# Single substitutions in a nanobody designed against a NifU family protein

The target is a NifU family protein from Bacteria candidate phyla, possibly a single domain of it.

Target sequence: MATQAALDHALDELRPGFQADGFEIHVASIEAGDVVVVRIQHRPDACEECLIPDDMLTAMLETVMRRVAPEVAAVALEHETIDG

Starting nanobody (VHH): QVQLVESGGGLVQPGGSLRLSCAASGFTFSDADMNWYRQVPGQGLEWVTSIYDDGTIYYADSVKGRFTVSRDNPKSTVSLQMNSLKPEDTGVYYCMAYEPHPPAKFHWGQGTQVTVSS

Predicted starting complex, target first:
């Protein structure tokens, strides 16, 4: 399994687009069964309607991560509101 | 204008076969990784298979040995041959393209319904 840092680096191409819409993303943990937990932090001014449904977002993140770590079995999303 | 158009879905009895096709346009198909996902009733999107730009293929365990993915770069199509179909294969099948060349881009098709029922 790739390291948590390597998986987080795989998100670098996506991160600026999320940030522009008011979201921060990062790999929070790697869980049993090769499940990668990605945390999506919502700023107070986030464009909530810009965020695609979780099922599609999960599929996109899985595709990005599997290109660098084919053993990734799934991505799980954790949403968190953060104060501005 | 990017388009992905799935076709070939339908109603089939358990043990039957279907062949899905996804026609792509509006992007450099040969540089993209192509993926099949399915929306299973009562569940979210489930990854089915990926075929990478270099031809490397991976399958979900639930479909290994029964499904075969292929791509035809000159025709900008990806196909999914589904054999030995089971009721749990019922769902809407989506083709998805991932262009990893920065900036990363994702394209989704409209889906095609597959129903496995007696």
């Amino acid at each position: 399994m790739a390291t948590q840092a390597a998986l987080d680096h795989a998100l670098d191409e996506l991160r600026p687009g999320f940030q522009a819409d008011g979201f921060e993303i990062h790999v929070a943990s790697i869980e049993a069964g090769d499940v990668v937990v990605v945390r999506i932090q919502h700023r107070p001014d986030a464009c909530e309607e810009c965020l695609i449904p979780d099922d599609m977002l999960t599929a996109m993140l899985e595709t990005v991560m599997r290109r660098v770590a084919p053993e990734v079995a799934a991505v799980a999303l954790e949403h968190e509101t953060i104060d501005g | 204008q990017v388009q992905l158009v799935e076709s070939g879905g339908g109603l089939v009895q358990p043990g039957g076969s279907l062949r899905l096709s996804c026609a792509a346009s509006g992007f450099t198909f040969s540089d993209a990784d192509m993926n099949w996902y399915r929306q299973v009733p009562g569940q979210g999107l489930e990854w089915v298979t990926s075929i990478y730009d270099d031809g490397t293929i991976y399958y979900a365990d639930s479909v290994k040995g029964r499904f075969t993915v292929s791509r035809d770069n000159p025709k900008s199509t990806v196909s999914l041959q589904m054999n030995s179909l089971k009721p749990e294969d019922t769902g809407v099948y989506y083709c998805m393209a991932y262009e990893p060349h920065p900036p990363a881009k994702f394209h989704w098709g409209q889906g095609t319904q597959v129903t496995v029922s007696s």

Residues are numbered sequentially along each chain, not by an antibody scheme. The site is mostly helical, comprising target E13 and L14 and a stretch from D55 to R67, followed by the loop residue P70. Nonpolar target side chains, including L14, M56, M60 and V64, lie among charged ones.

In the starting design, the binder's framework residues Y37, L45, W47 and W108 lie along the target helix from D55 to R66. CDR3 covers target T63 and V64 and extends to E13 and L14, while all three CDRs meet target R67.

All structures here are computed, and each change in binding is a structure prediction model's assessment of the interface rather than a measurement. Each round makes one substitution in the reference, the best design so far.

## 1. Y58D

Y58D, in CDR2, is predicted to bind worse than the starting design. The tyrosine rests against target P70, whereas the aspartate variant cannot be placed reliably on the target. A charge may be poorly suited to the neighbourhood of this nonpolar proline ring.

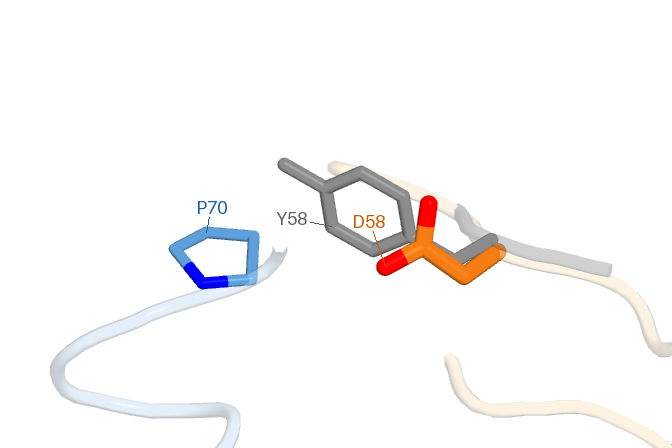
Y58D beside target P70, with the old side chain in gray, the new one in orange and the target residue in blue. The close-ups each come from a single predicted structure, whose polar contacts are dashed; the text goes by what most predictions agree on, which may be fewer bonds.

## 2. P100G

Predicted binding is essentially unchanged by P100G in CDR3. Proline lies against target R67; glycine gives up that contact and only grazes target E13. The proline's packing and rigidity therefore seem to contribute little, and the reference stays as it is.

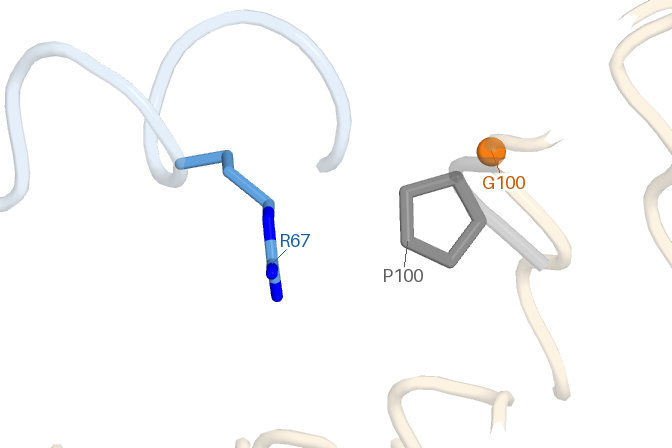
P100G shown with target R67.

## 3. Y98D

The CDR3 substitution Y98D is expected to reduce affinity sharply. The tyrosine ring covers target T63 and V64, and with aspartate no dependable binding mode emerges. A short, charged side chain probably cannot replace a broad ring on this largely nonpolar patch.

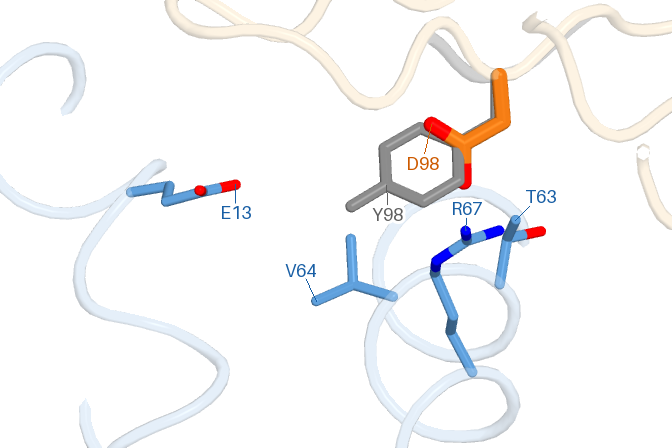
Y98D overlaid on the reference pose, with target E13, T63, V64 and R67.

## 4. P102T

The calculation is indifferent to P102T in CDR3. Proline touches target E13, while threonine makes no persistent contact. Binder Y98 gains a hydrogen bond to the same glutamate, which may offset the loss. The substitution is not kept.

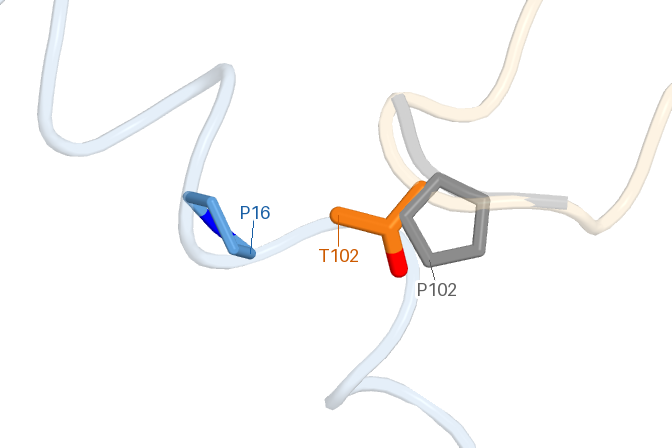
P102T with target P16, the reference binder superimposed on the variant's pose.

## 5. Y58V

With Y58V, predicted binding stays about level with the starting design, which remains the reference. Valine loses the tyrosine's contact with target P70. Elsewhere, binder D33 gains packing against target R67 as binder P100 loses it, and binder A104 settles against target E13. Since the ring appears dispensable, the result in round 1 more likely reflects the aspartate itself.

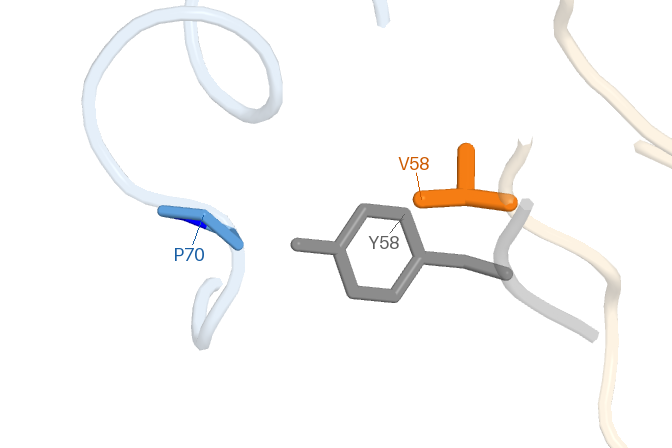
Y58V shown with target P70.

## 6. A104F

A104F, in CDR3, is predicted to bind better. Alanine scarcely reaches target E13 and L14, whereas phenylalanine packs against E13. Binder Y98 also gains a hydrogen bond to that glutamate, although binder F106 loses contact with target V64. The ring plausibly fills space that alanine leaves open, using the glutamate's methylene groups as a packing surface. This variant becomes the reference.

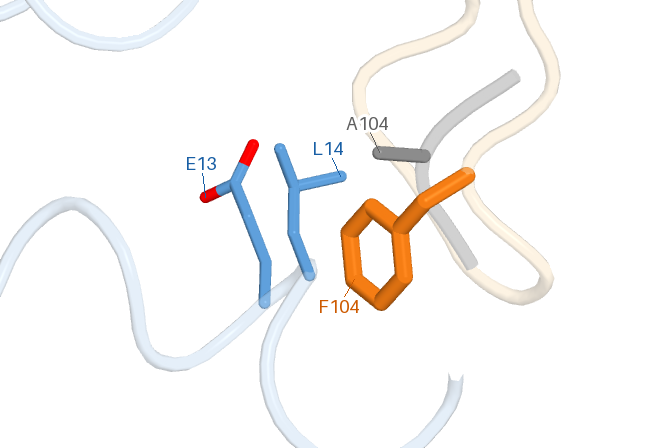
A104F beside target E13 and L14.

## 7. Y58V

Repeated in the presence of F104, Y58V again has no appreciable effect on predicted affinity. Valine only brushes target P70, where tyrosine packs against it, supporting the view that this contact is peripheral. The reference keeps its tyrosine.

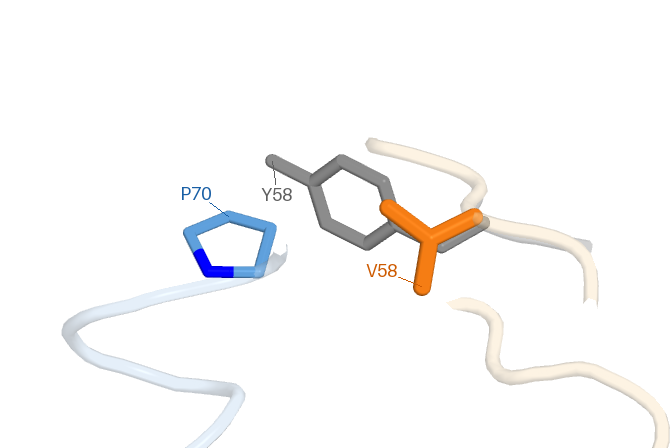
Y58V and the target residue P70.

## 8. N35T

N35T, in CDR1, is predicted to bind about as well as the reference. Asparagine makes marginal contact with target T63, and threonine has no stable partner on the target. Little is lost or gained, and the substitution is not carried forward.

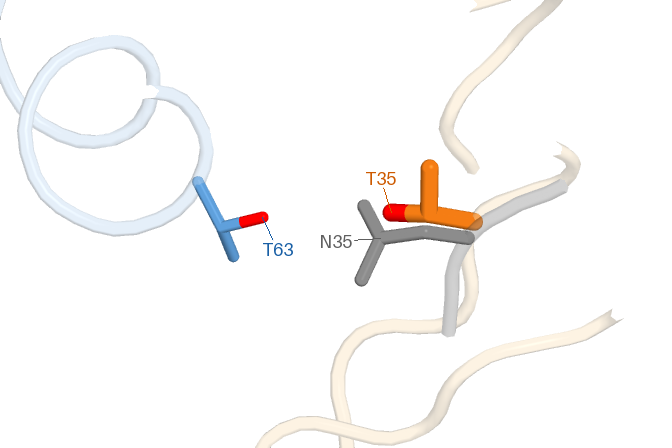
N35T shown with target T63.

## 9. F104R

Predicted binding is weaker with F104R. Arginine preserves the packing against target E13 and adds a salt bridge to it, but binder Y98 loses its hydrogen bond to that residue, and binder L45 leaves target D55. Binder Y37 exchanges a hydrogen bond to target E62 for one to T63. Binder Y52 gains a hydrogen bond to the target R67 backbone, and binder F106 regains target V64.

These mixed changes point to no single cause. An exposed salt bridge competes with water, and here it may be worth less than an aromatic ring.

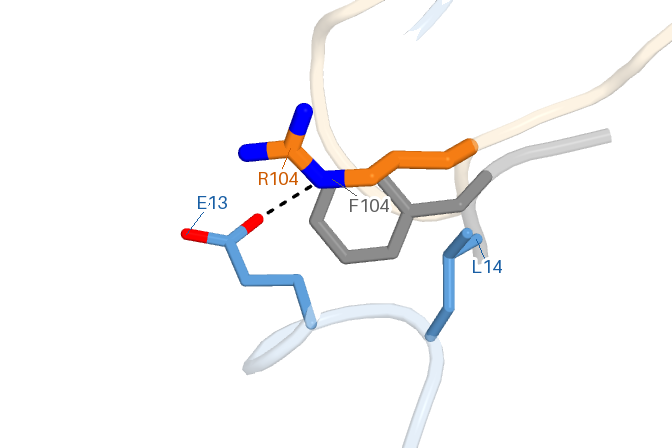
F104R beside target E13 and L14.

## 10. D33N

D33N, in CDR1, is neither favored nor disfavored by the calculation. The salt bridge to target R67 disappears, asparagine only skims target E13, and the binder shifts on the target. Binder Y37 loses hydrogen bonds to target E62 and the A59 backbone and now lies against target M60. Binder L45 moves from target D55 to A59, and binder W47 meets target T63. The new packing may compensate for the lost polar contacts. The reference is unchanged.

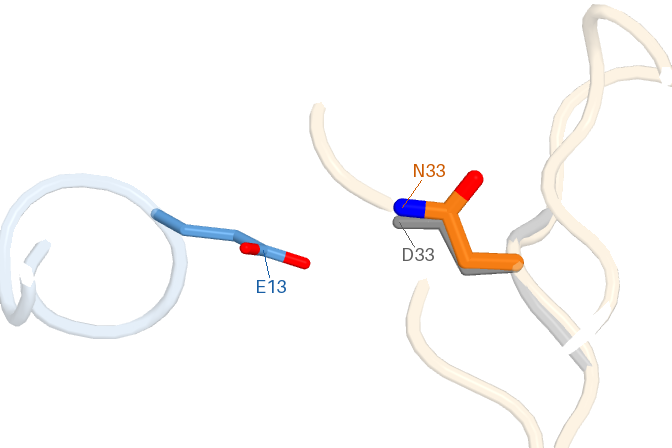
D33N with target E13, the reference binder superimposed on the variant's pose.

## 11. D33Q

At the same position, D33Q is expected to enhance affinity. A hydrogen bond replaces the salt bridge to target R67, and binder Y98 gains packing against that arginine. Binder Y37 switches a hydrogen bond from target E62 to T63.

Because asparagine brings no gain, removing the charge seems insufficient. Glutamine's extra methylene may let its amide reach the arginine in an arrangement that also suits binder Y98. D33Q joins A104F in the reference.

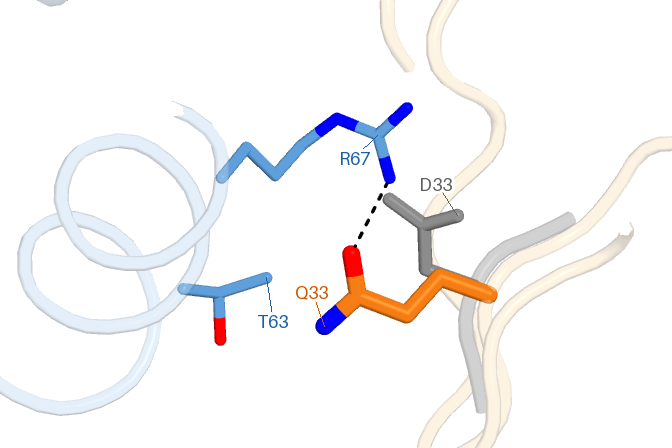
D33Q shown with target T63 and R67.

## 12. Y52E

Y52E, in CDR2, is predicted to bind far worse. In the reference, tyrosine lies against target R67 and donates a hydrogen bond to the target R66 backbone. Glutamate hardly reaches R67, and binder Q33 also loses its hydrogen bond to that residue. An opposite charge near the arginine appears to be a poor exchange for the tyrosine's shape and reach.

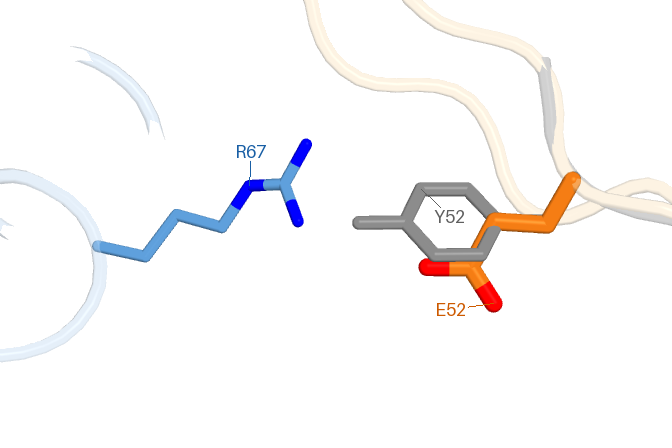
Y52E with target R67, the reference binder superimposed on the variant's pose.

## 13. F104M

The calculation disfavors F104M. Methionine still packs against target E13, but the hydrogen bond from binder Y98 to that glutamate is lost, as it is with arginine. Both flexible replacements fall short of phenylalanine, suggesting that a flat, rigid ring fits this position better.

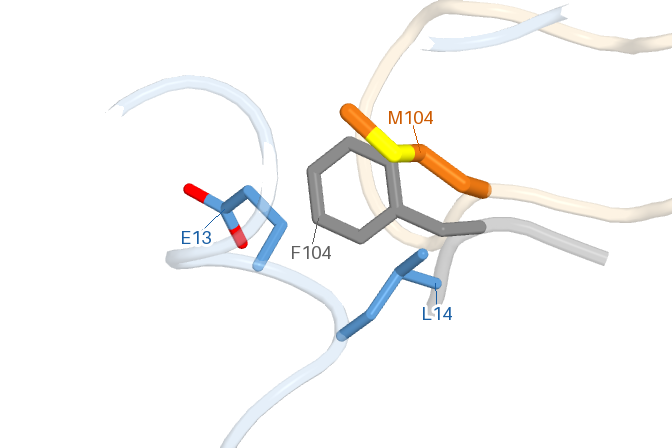
F104M beside target E13 and L14.

## 14. Y98E

With Y98E, predicted binding is much weaker. The reference tyrosine contacts target T63, V64 and R67 and hydrogen bonds to target E13; the glutamate variant yields no trustworthy pose. As with aspartate, the likely costs are lost ring packing and a negative charge near both nonpolar surface and target E13.

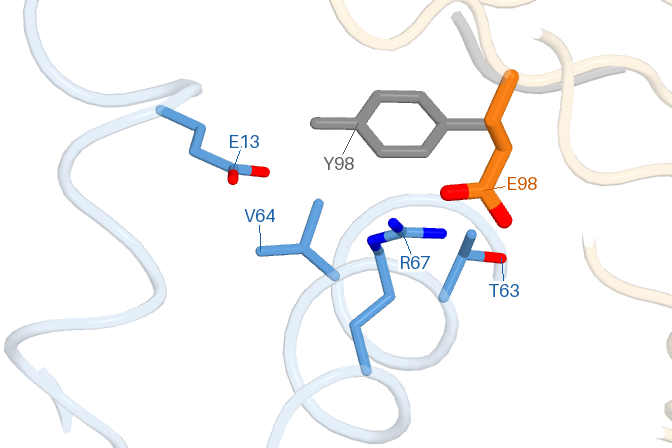
Y98E overlaid on the reference pose, with target E13, T63, V64 and R67.

## 15. Y98F

With Y98F, predicted binding is stronger. Phenylalanine keeps the ring contacts with target T63, V64 and R67 but cannot hydrogen bond to target E13. Binder P102 now meets that glutamate, and binder F104 extends onto target L14 and V64, while binder F106 releases L14.

Removing the hydroxyl may allow CDR3 to fit the nonpolar surface more closely. The hydrogen bond appears dispensable, so its loss alone is a doubtful explanation for rounds 9 and 13. Y98F is carried forward.

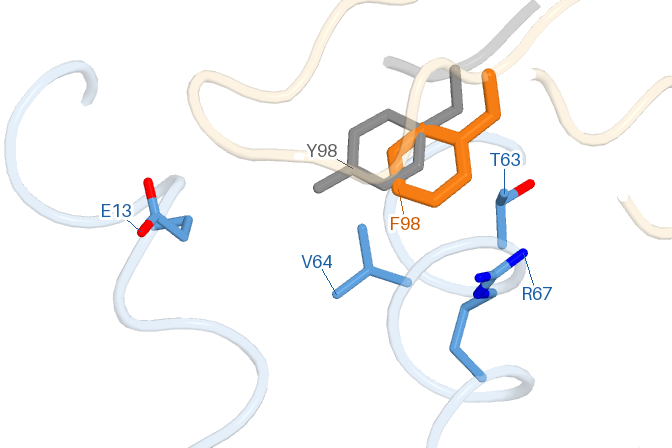
Y98F shown with target E13, T63, V64 and R67.

## 16. Y52L

Y52L is expected to reduce affinity. Leucine cannot form the tyrosine's hydrogen bond to the target R66 backbone and makes only glancing contact with target R67. Together with Y52E, this suggests that neither hydrophobicity nor charge is enough here, although the roles of the ring and the hydroxyl are not separated.

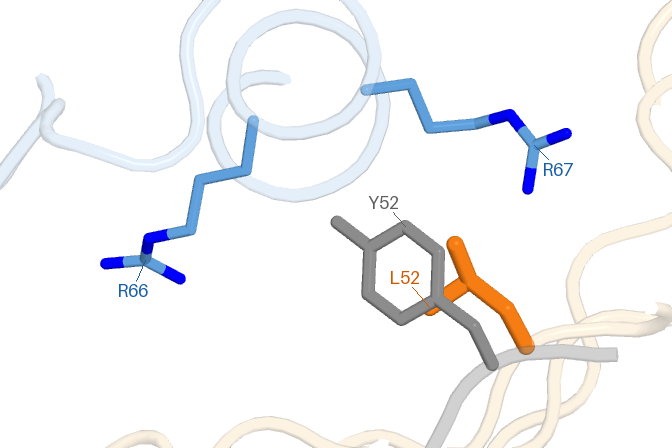
Y52L beside target R66 and R67.

## 17. P103F

P103F, in CDR3, is disfavored by the calculation. Proline has no lasting target contact, and phenylalanine adds only a faint one with target E13. Meanwhile, binder D53 loses its salt bridge to target R67, and binder P102 leaves target E13. The proline may act indirectly, holding the loop in a shape that seats other residues.

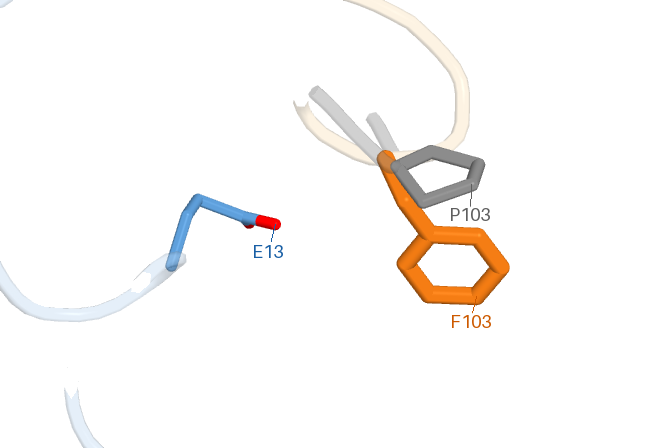
P103F shown with target E13.

## 18. F106Y

The CDR3 substitution F106Y is predicted to bind far worse. Phenylalanine sits against target M60, T63 and V64, whereas the placement of the tyrosine variant is uncertain. The added hydroxyl probably lacks either room or a hydrogen bonding partner in this mostly nonpolar setting.

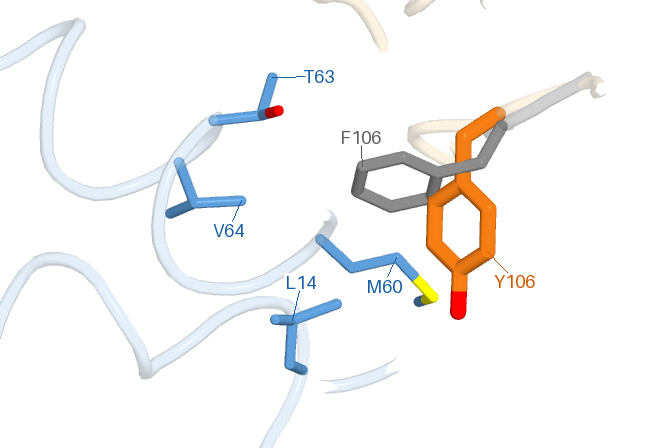
F106Y overlaid on the reference pose, with target L14, M60, T63 and V64.

## Final design and the target's preferences

The best design combines D33Q, Y98F and A104F. It is predicted to bind far better than the starting nanobody, and its interface is modelled with confidence.

Final sequence: QVQLVESGGGLVQPGGSLRLSCAASGFTFSDAQMNWYRQVPGQGLEWVTSIYDDGTIYYADSVKGRFTVSRDNPKSTVSLQMNSLKPEDTGVYYCMAFEPHPPFKFHWGQGTQVTVSS

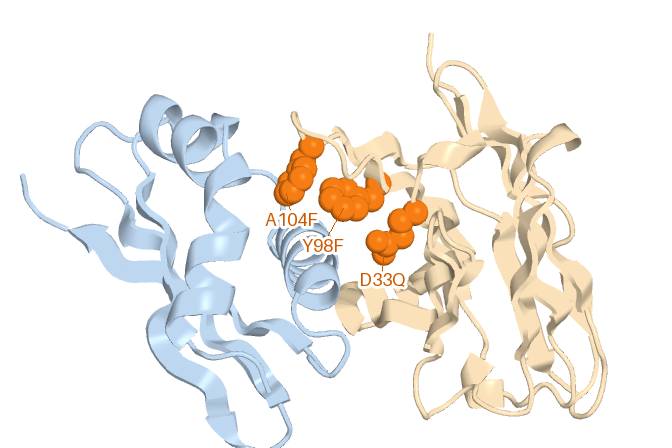
The final complex, with the target in pale blue, the binder in pale orange and the side chains that differ from the start as orange spheres.

The predictions favor a cluster of phenylalanines at binder positions 98, 104 and 106, which together cover target E13, L14, M60, T63 and V64. Around target R67, they favor glutamine at binder position 33 and tyrosine at 52, alongside the salt bridge from binder D53. Framework residues Y37, L45, W47 and W108 line the target helix, although their preferences are untested. Binder positions 35, 58, 100 and 102 each tolerate an uncharged replacement without predicted gain.

The calculation most strongly disfavors acidic side chains at binder positions 52 and 98 and an added hydroxyl at 106. It also argues against leucine at 52, aspartate at 58, phenylalanine in place of P103, and arginine or methionine at 104. Overall, the predictions favor well-fitted aromatic packing over added charge, even beside the target's charged residues.